The starting design is a 76-residue minibinder that lays two helices against a CENP-V/GFA domain-containing protein from Pseudomonadota.

Target sequence: MSDLMKNAFRAQCQCGQLSVSFTQAPVAQLVCHCRDCQAISGLPYTNIAFFKTEEQCAQGQFDPIDMTGGSGKPKQYRRCSQCNGFLYATVDVLTGLLGVAADKLEPPFEFNPMAHVWTSEKAPEVEIPSGVFQFPKAPPFRPGKKVGTAAT

Starting binder sequence: NDEEEERLFAQQLWAYIKLAERNAEEQKKIRKMDLSPKKKDKLAKEVLKKNRKIFDAIKAFFDEEIKLARLRRALQ

Modelled complex:
Amino acid sequence: MSDLMKNAFRAQCQCGQLSVSFTQAPVAQLVCHCRDCQAISGLPYTNIAFFKTEEQCAQGQFDPIDMTGGSGKPKQYRRCSQCNGFLYATVDVLTGLLGVAADKLEPPFEFNPMAHVWTSEKAPEVEIPSGVFQFPKAPPFRPGKKVGTAAT
Amino acid sequence: NDEEEERLFAQQLWAYIKLAERNAEEQKKIRKMDLSPKKKDKLAKEVLKKNRKIFDAIKAFFDEEIKLARLRRALQ
């Protein structure tokens, strides 16, 4: 196997069976406070780094968990089939991106979130640092490609 | 036309991402300063307030551009 590219960004589950790596930096880094992320991760919030799926190198087997996100769009969380650890997810509102559990990214990666989202569902004991953008629900990004058919 | 609105939404998203990344980098620099926690918190809030004004200006600009694109489509 050629070693032409060292994957600079690698994450794996606790047992090592499920892993993913990327050659390029994440395009976005968020903290999600939604209840689905809390339930799936077992944490009061989930640190997520979003990478382009076209750059992924994934190994191992996962069990998918399909849900409907707060926007009404599908999302799928993926847990290691062996240790049940959550590692990454897809969200249809952000097509072409893979949301990786940033706590599982190996050093020297430093998580530096650009926003906290779904803060309306934040666990009461969590304090959000000053200085970061916060949104009660999804950021004001347009979901999908659909454009209104009526002009005003 | 539909393509004009899609382009404007993509430009808006990209502008927001770049602003949020810049804010996050500025906040990272503040955390590394040799200052008291209170002074860091004050500076962090001042920086965010500045960047929030830019966020609002980006929003206002694209809200108007999208409105104009919709009007042009309706007049075709």

The binder sits mainly on target loops. Its Leu19, Asn23 and Gln27 in the first helix, with Asp41, Lys45, Leu48, Asn51, Arg52 and Phe55 in the second, gather around the target stretch from Ser130 to Phe133. Binder Ala20 and Glu21 meet target Met114, while binder Phe9, Leu13 and Tyr16 lie along target Phe141 and Arg142. All structures and binding outcomes here are computed predictions, and none has been checked by experiment.

Trial 1. What happens when the binder's second helix takes the edit Leu48Val?

Result: The design is far less likely to bind, by the model. Leu48 rests against target Gly131, Val132 and Phe133, and with valine no reliable binding arrangement emerges. The shorter side chain may fail to reach that surface, and valine also suits a helix less well.

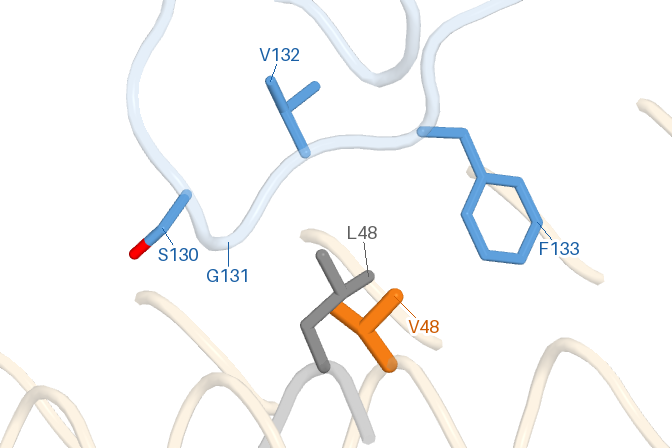
Leu48Val beside target Ser130, Gly131, Val132 and Phe133, with the old side chain in gray, the new one in orange and target residues in blue. Each close-up shows one of several predicted models, with close polar atoms joined by dashes; the discussion ignores those that don't recur across predictions.

Trial 2. How does Glu6Gln, early in the first helix, compare with the starting design?

Result: Predicted binding is about the same. Binder Glu6 only grazes target Val147, and glutamine makes no lasting contact, so removing the charge appears to cost little.

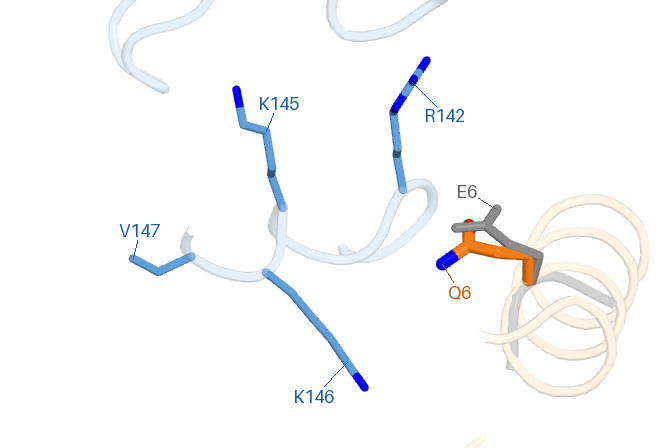
Glu6Gln with target Arg142, Lys145, Lys146 and Val147.

Trial 3. What does Arg70Asn do near the end of the second helix?

Result: The predicted effect is neutral. Neither side chain keeps in contact with the target. New contacts appear elsewhere, pairing binder Trp14, Ile17 and Ala20 with target Val27, Met114 and Phe133 respectively, but they bring no overall advantage.

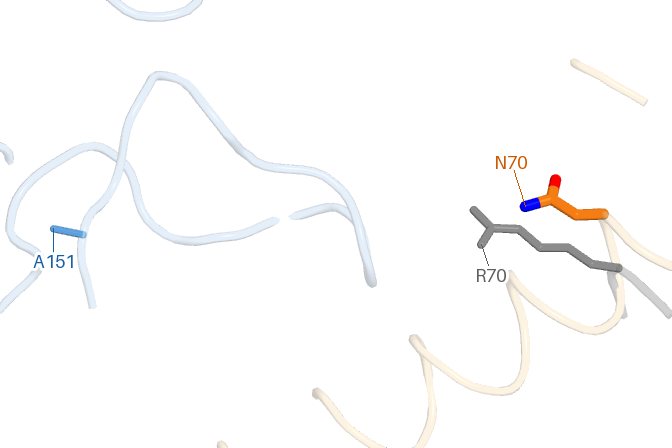
Arg70Asn with target Ala151.

Trial 4. How does the design respond to Asp41Pro in the second helix?

Result: It is predicted to bind much more weakly. Binder Asp41 forms a hydrogen bond with target Ser130, whereas the proline variant cannot be placed on the target with confidence. Proline cannot make that side-chain bond and can distort a helix, and either could account for the loss.

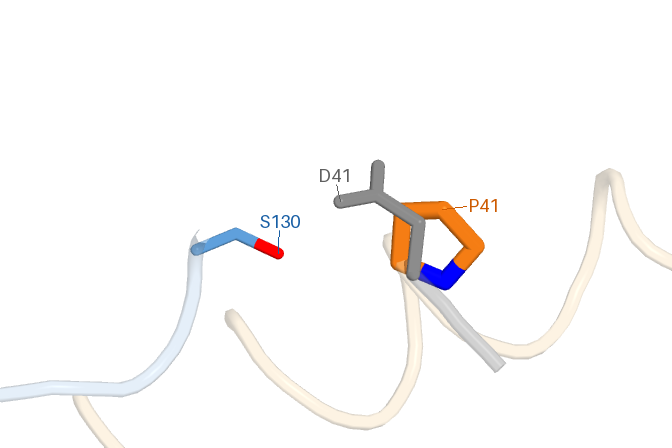
Asp41Pro with target Ser130.

Trial 5. What follows from Leu71Ile, late in the second helix?

Result: The model finds binding about as likely as before. The edit moves the branch point of a hydrophobic side chain, and neither form holds a contact with the target.

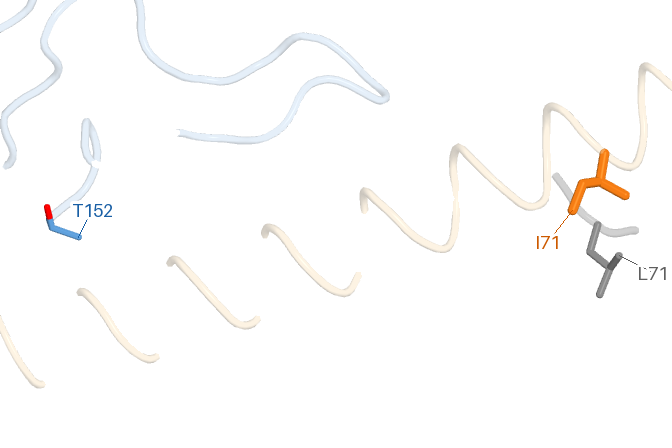
Leu71Ile with target Thr152.

Trial 6. What is the effect of Gln27Tyr in the first helix?

Result: The predicted effect is strongly negative. Binder Gln27 lies against target Gly131 and hydrogen bonds to its backbone, while the tyrosine variant has no dependable placement. A slender, flexible amide can approach the exposed backbone of a glycine in a way that a bulky ring probably cannot copy.

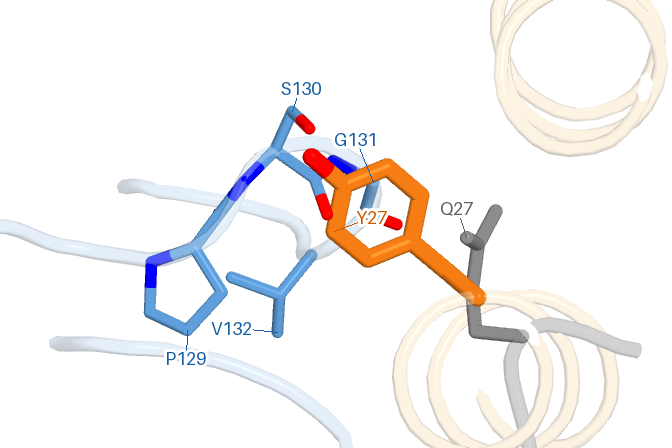
Gln27Tyr, with the variant laid onto the earlier design's pose, beside target Pro129, Ser130, Gly131 and Val132.

Trial 7. How does Asp2Glu, in the loop that begins the binder, fare?

Result: Predicted binding is essentially unchanged. Asp2 touches target Val147, and the longer glutamate loses that contact, while binder Trp14 gains one with target Val27. The contact at the binder's tip seems dispensable.

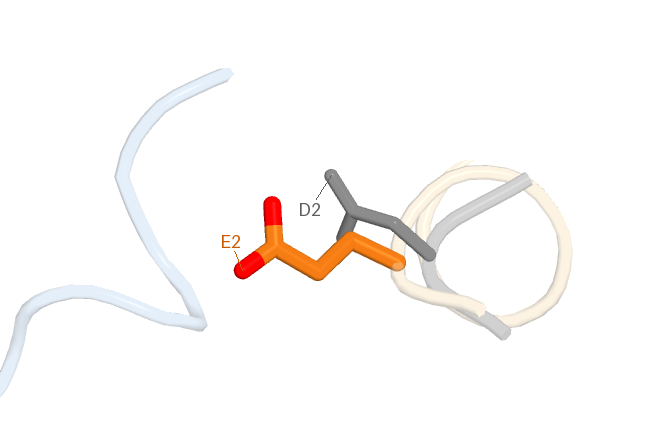
Asp2Glu, with the old binder laid onto the new pose and no target residue near enough to draw.

Trial 8. What happens when Phe9Glu replaces a ring with an acid in the first helix?

Result: The design is about as likely to bind, by the model. Binder Phe9 leans on target Arg142. Glutamate keeps that contact and adds a salt bridge to the arginine, and the binder shifts on the target. The charge pairing may simply make up for the lost ring.

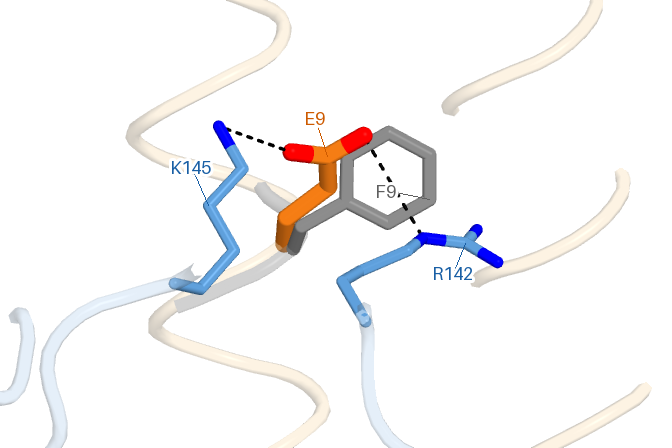
Phe9Glu with target Arg142 and Lys145.

Trial 9. What comes of the opposite exchange one helical turn earlier, Glu5Phe?

Result: The predicted effect is negligible. Binder position 5 makes no persistent target contact with either residue, so the added hydrophobic surface apparently has nothing to cover.

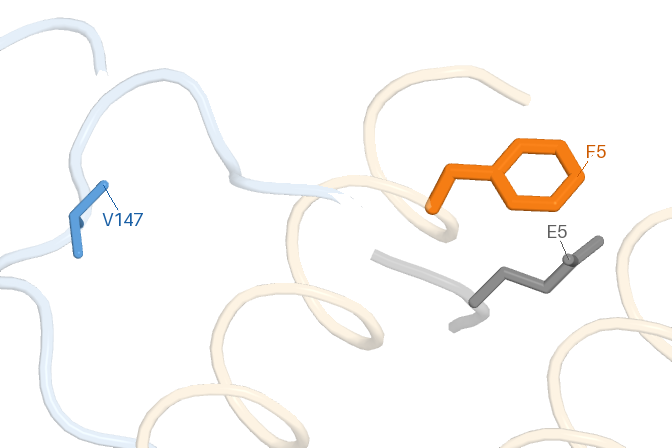
Glu5Phe with target Val147.

Trial 10. How does Phe9Val compare with the best design so far, which is still the starting one?

Result: The two are predicted to bind about equally well. Valine retains the contact with target Arg142 and also touches Lys145. Binder Leu13 and Trp14 pick up target Val147 and Ala150, but binder Arg52 leaves target Phe133, and binder Arg70 comes near the like charge of target Arg142. These gains and losses may cancel.

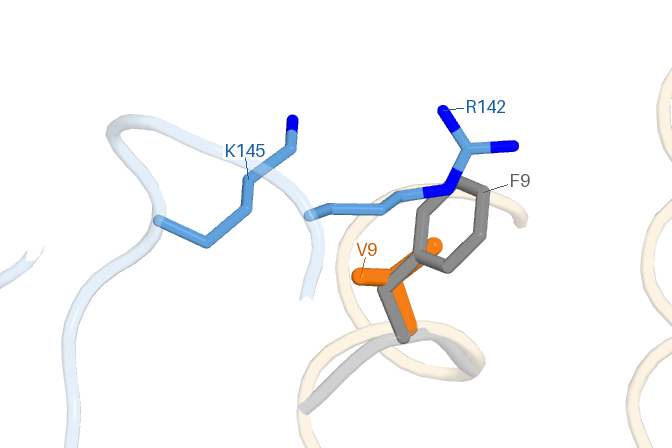
Phe9Val with target Arg142 and Lys145.

Trial 11. What does Leu13Asn, in the first helix, do to the design?

Result: It is predicted to bind much more tightly. Binder Leu13 lies against target Phe141. Asparagine keeps that contact, reaches target Arg142 and hydrogen bonds to its backbone. Around it, binder Gln12, Tyr16 and Ile17 gain contacts with target Arg142, Pro140 and Phe141 respectively. The amide probably anchors the loop through a backbone group that leucine cannot satisfy, letting its neighbours settle closer. Leu13Asn is carried forward in the best design so far.

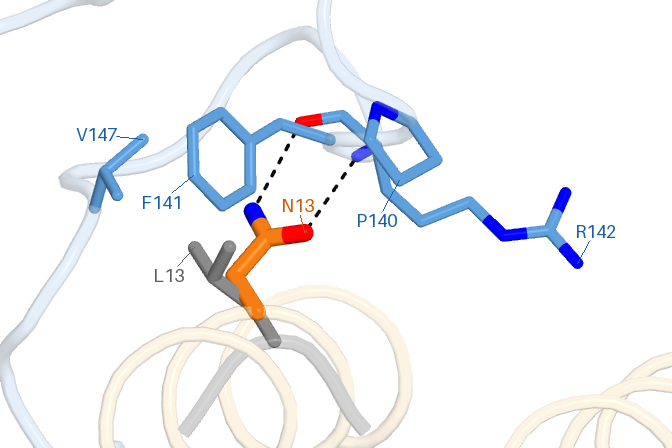
Leu13Asn with target Pro140, Phe141, Arg142 and Val147.

Trial 12. With Asn13 in the binder, what is the effect of Glu6Trp?

Result: Predicted binding stays level. In the best design so far, Glu6 touches target Lys145 and forms a salt bridge with it. Tryptophan gives up the bridge and spreads over target Pro143, Gly144 and Lys145, in what looks like an even trade. The edit is not kept.

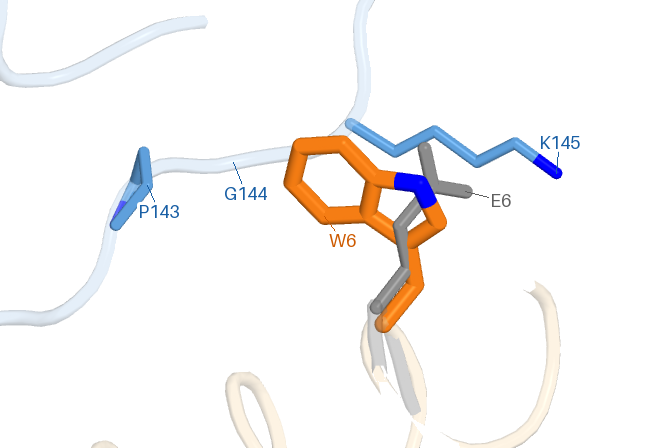
Glu6Trp with target Pro143, Gly144 and Lys145.

Trial 13. How does Lys28Leu, late in the first helix, turn out?

Result: The model rates binding about equally likely. Binder Lys28 forms a salt bridge with target Glu110, while leucine only brushes target Asn112. Salt bridges exposed to water often contribute little, which may be the case here. Lys28 stays.

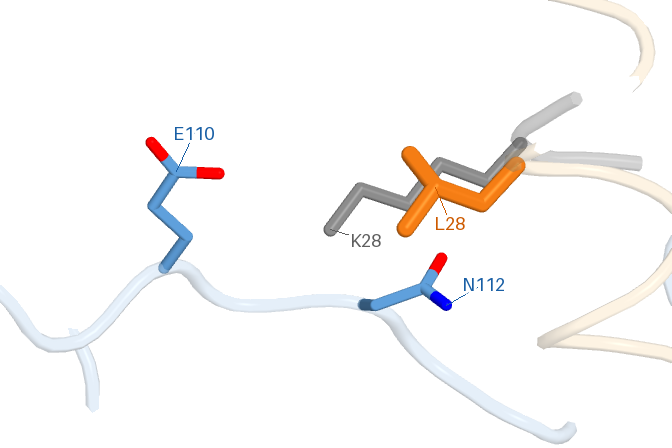
Lys28Leu with target Glu110 and Asn112.

Trial 14. What happens when Gln12Ser shortens a polar side chain in the first helix?

Result: There is no appreciable predicted effect. Binder Gln12 touches and hydrogen bonds to target Arg142, and serine does neither. Binder Glu6, Phe9 and Asn13 also lose packing against target Lys145, Pro143 and Arg142 respectively. Other changes may compensate: binder Trp14 meets target Val147, and target Asn112 gains a contact with binder Lys28 and a hydrogen bond with the backbone of binder Ala24. Gln12 is retained.

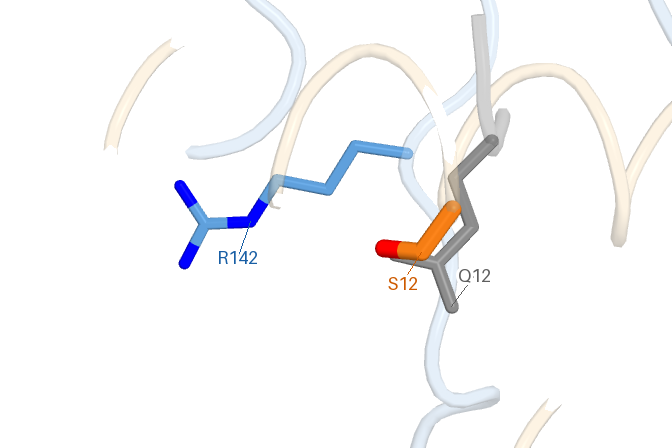
Gln12Ser with target Arg142.

Trial 15. How does Ala20Phe, midway along the first helix, compare with the best design so far?

Result: The design is more likely to bind, by the model. Binder Ala20 reaches only target Met114, whereas phenylalanine also meets target Phe133, Phe135, Pro140 and Phe141. The ring appears to fill a hydrophobic hollow that a methyl group leaves open, and aromatic walls suit an aromatic occupant. The salt bridge from binder Lys28 to target Glu110 is lost, evidently at an affordable cost. Ala20Phe is carried forward alongside Leu13Asn.

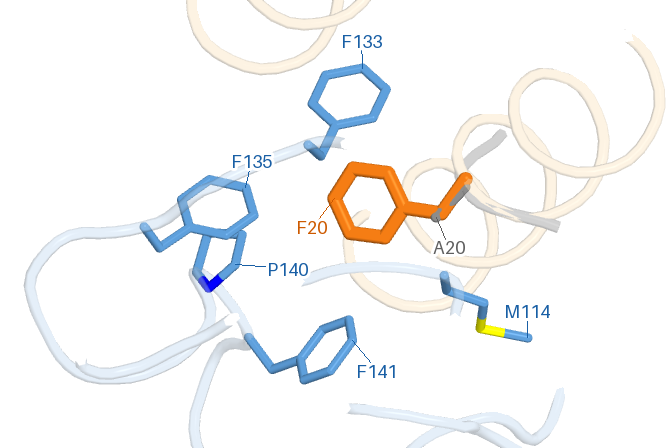
Ala20Phe with target Met114, Phe133, Phe135, Pro140 and Phe141.

Trial 16. What does Phe9Asn do in the binder carrying Asn13 and Phe20?

Result: Predicted binding is much the same. Phe9 here touches target Arg142 and Pro143, and asparagine keeps only Arg142. Meanwhile binder Lys28 regains its salt bridge with target Glu110, and binder Ile66 reaches target Arg142. The edit is not carried forward.

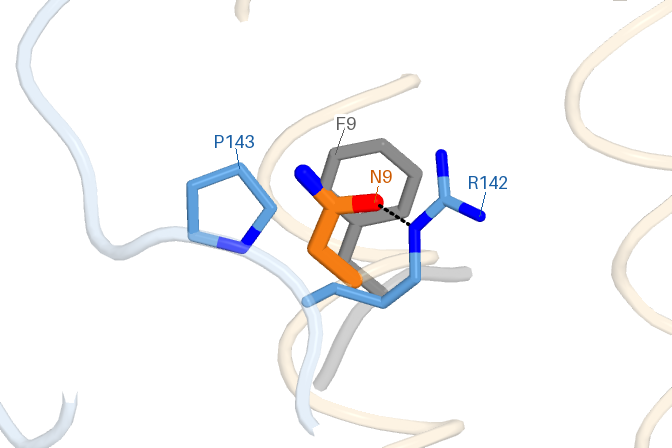
Phe9Asn with target Arg142 and Pro143.

The best design overall combines Leu13Asn and Ala20Phe. Its interface is modelled with confidence, and it is predicted to be far more likely to bind than the starting design.

Final binder sequence: NDEEEERLFAQQNWAYIKLFERNAEEQKKIRKMDLSPKKKDKLAKEVLKKNRKIFDAIKAFFDEEIKLARLRRALQ

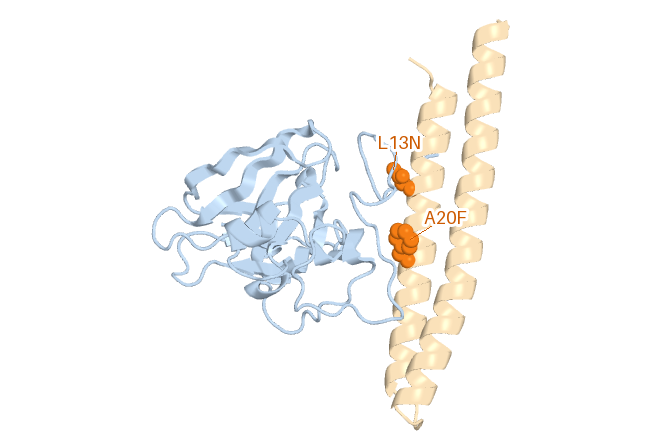
The whole final complex, with the target in pale blue, the binder in pale orange and the side chains from Leu13Asn and Ala20Phe as orange spheres.

Against this target, the predictions favor a binder that covers a hydrophobic patch and hydrogen bonds to the loop backbone on either side of it. Binder position 20 does better with phenylalanine than with alanine, placing a ring among target Met114, Phe133, Phe135, Pro140 and Phe141, with binder Tyr16, Leu19 and Phe55 touching the same patch. Binder position 13 does much better with asparagine than with leucine, offering a compact amide to the backbone of target Arg142.

Along target Ser130 to Phe133, the predictions favor keeping the binder's Gln27 as a flexible hydrogen-bonding partner, Asp41 as an acceptor for the serine, and Leu48 as a hydrophobic side chain with enough reach. The edits to avoid are tyrosine at 27, proline at 41 and valine at 48, although a single substitution at each leaves other choices open.

Binder positions 2, 5, 6, 9, 12, 28, 70 and 71 tolerate the edits tried without a predicted gain, even where a salt bridge is made or broken. An extra contact at the margins is therefore a poor guide, and the predictions favor a close match of shape and hydrogen bonding at positions 13, 20, 27, 41 and 48.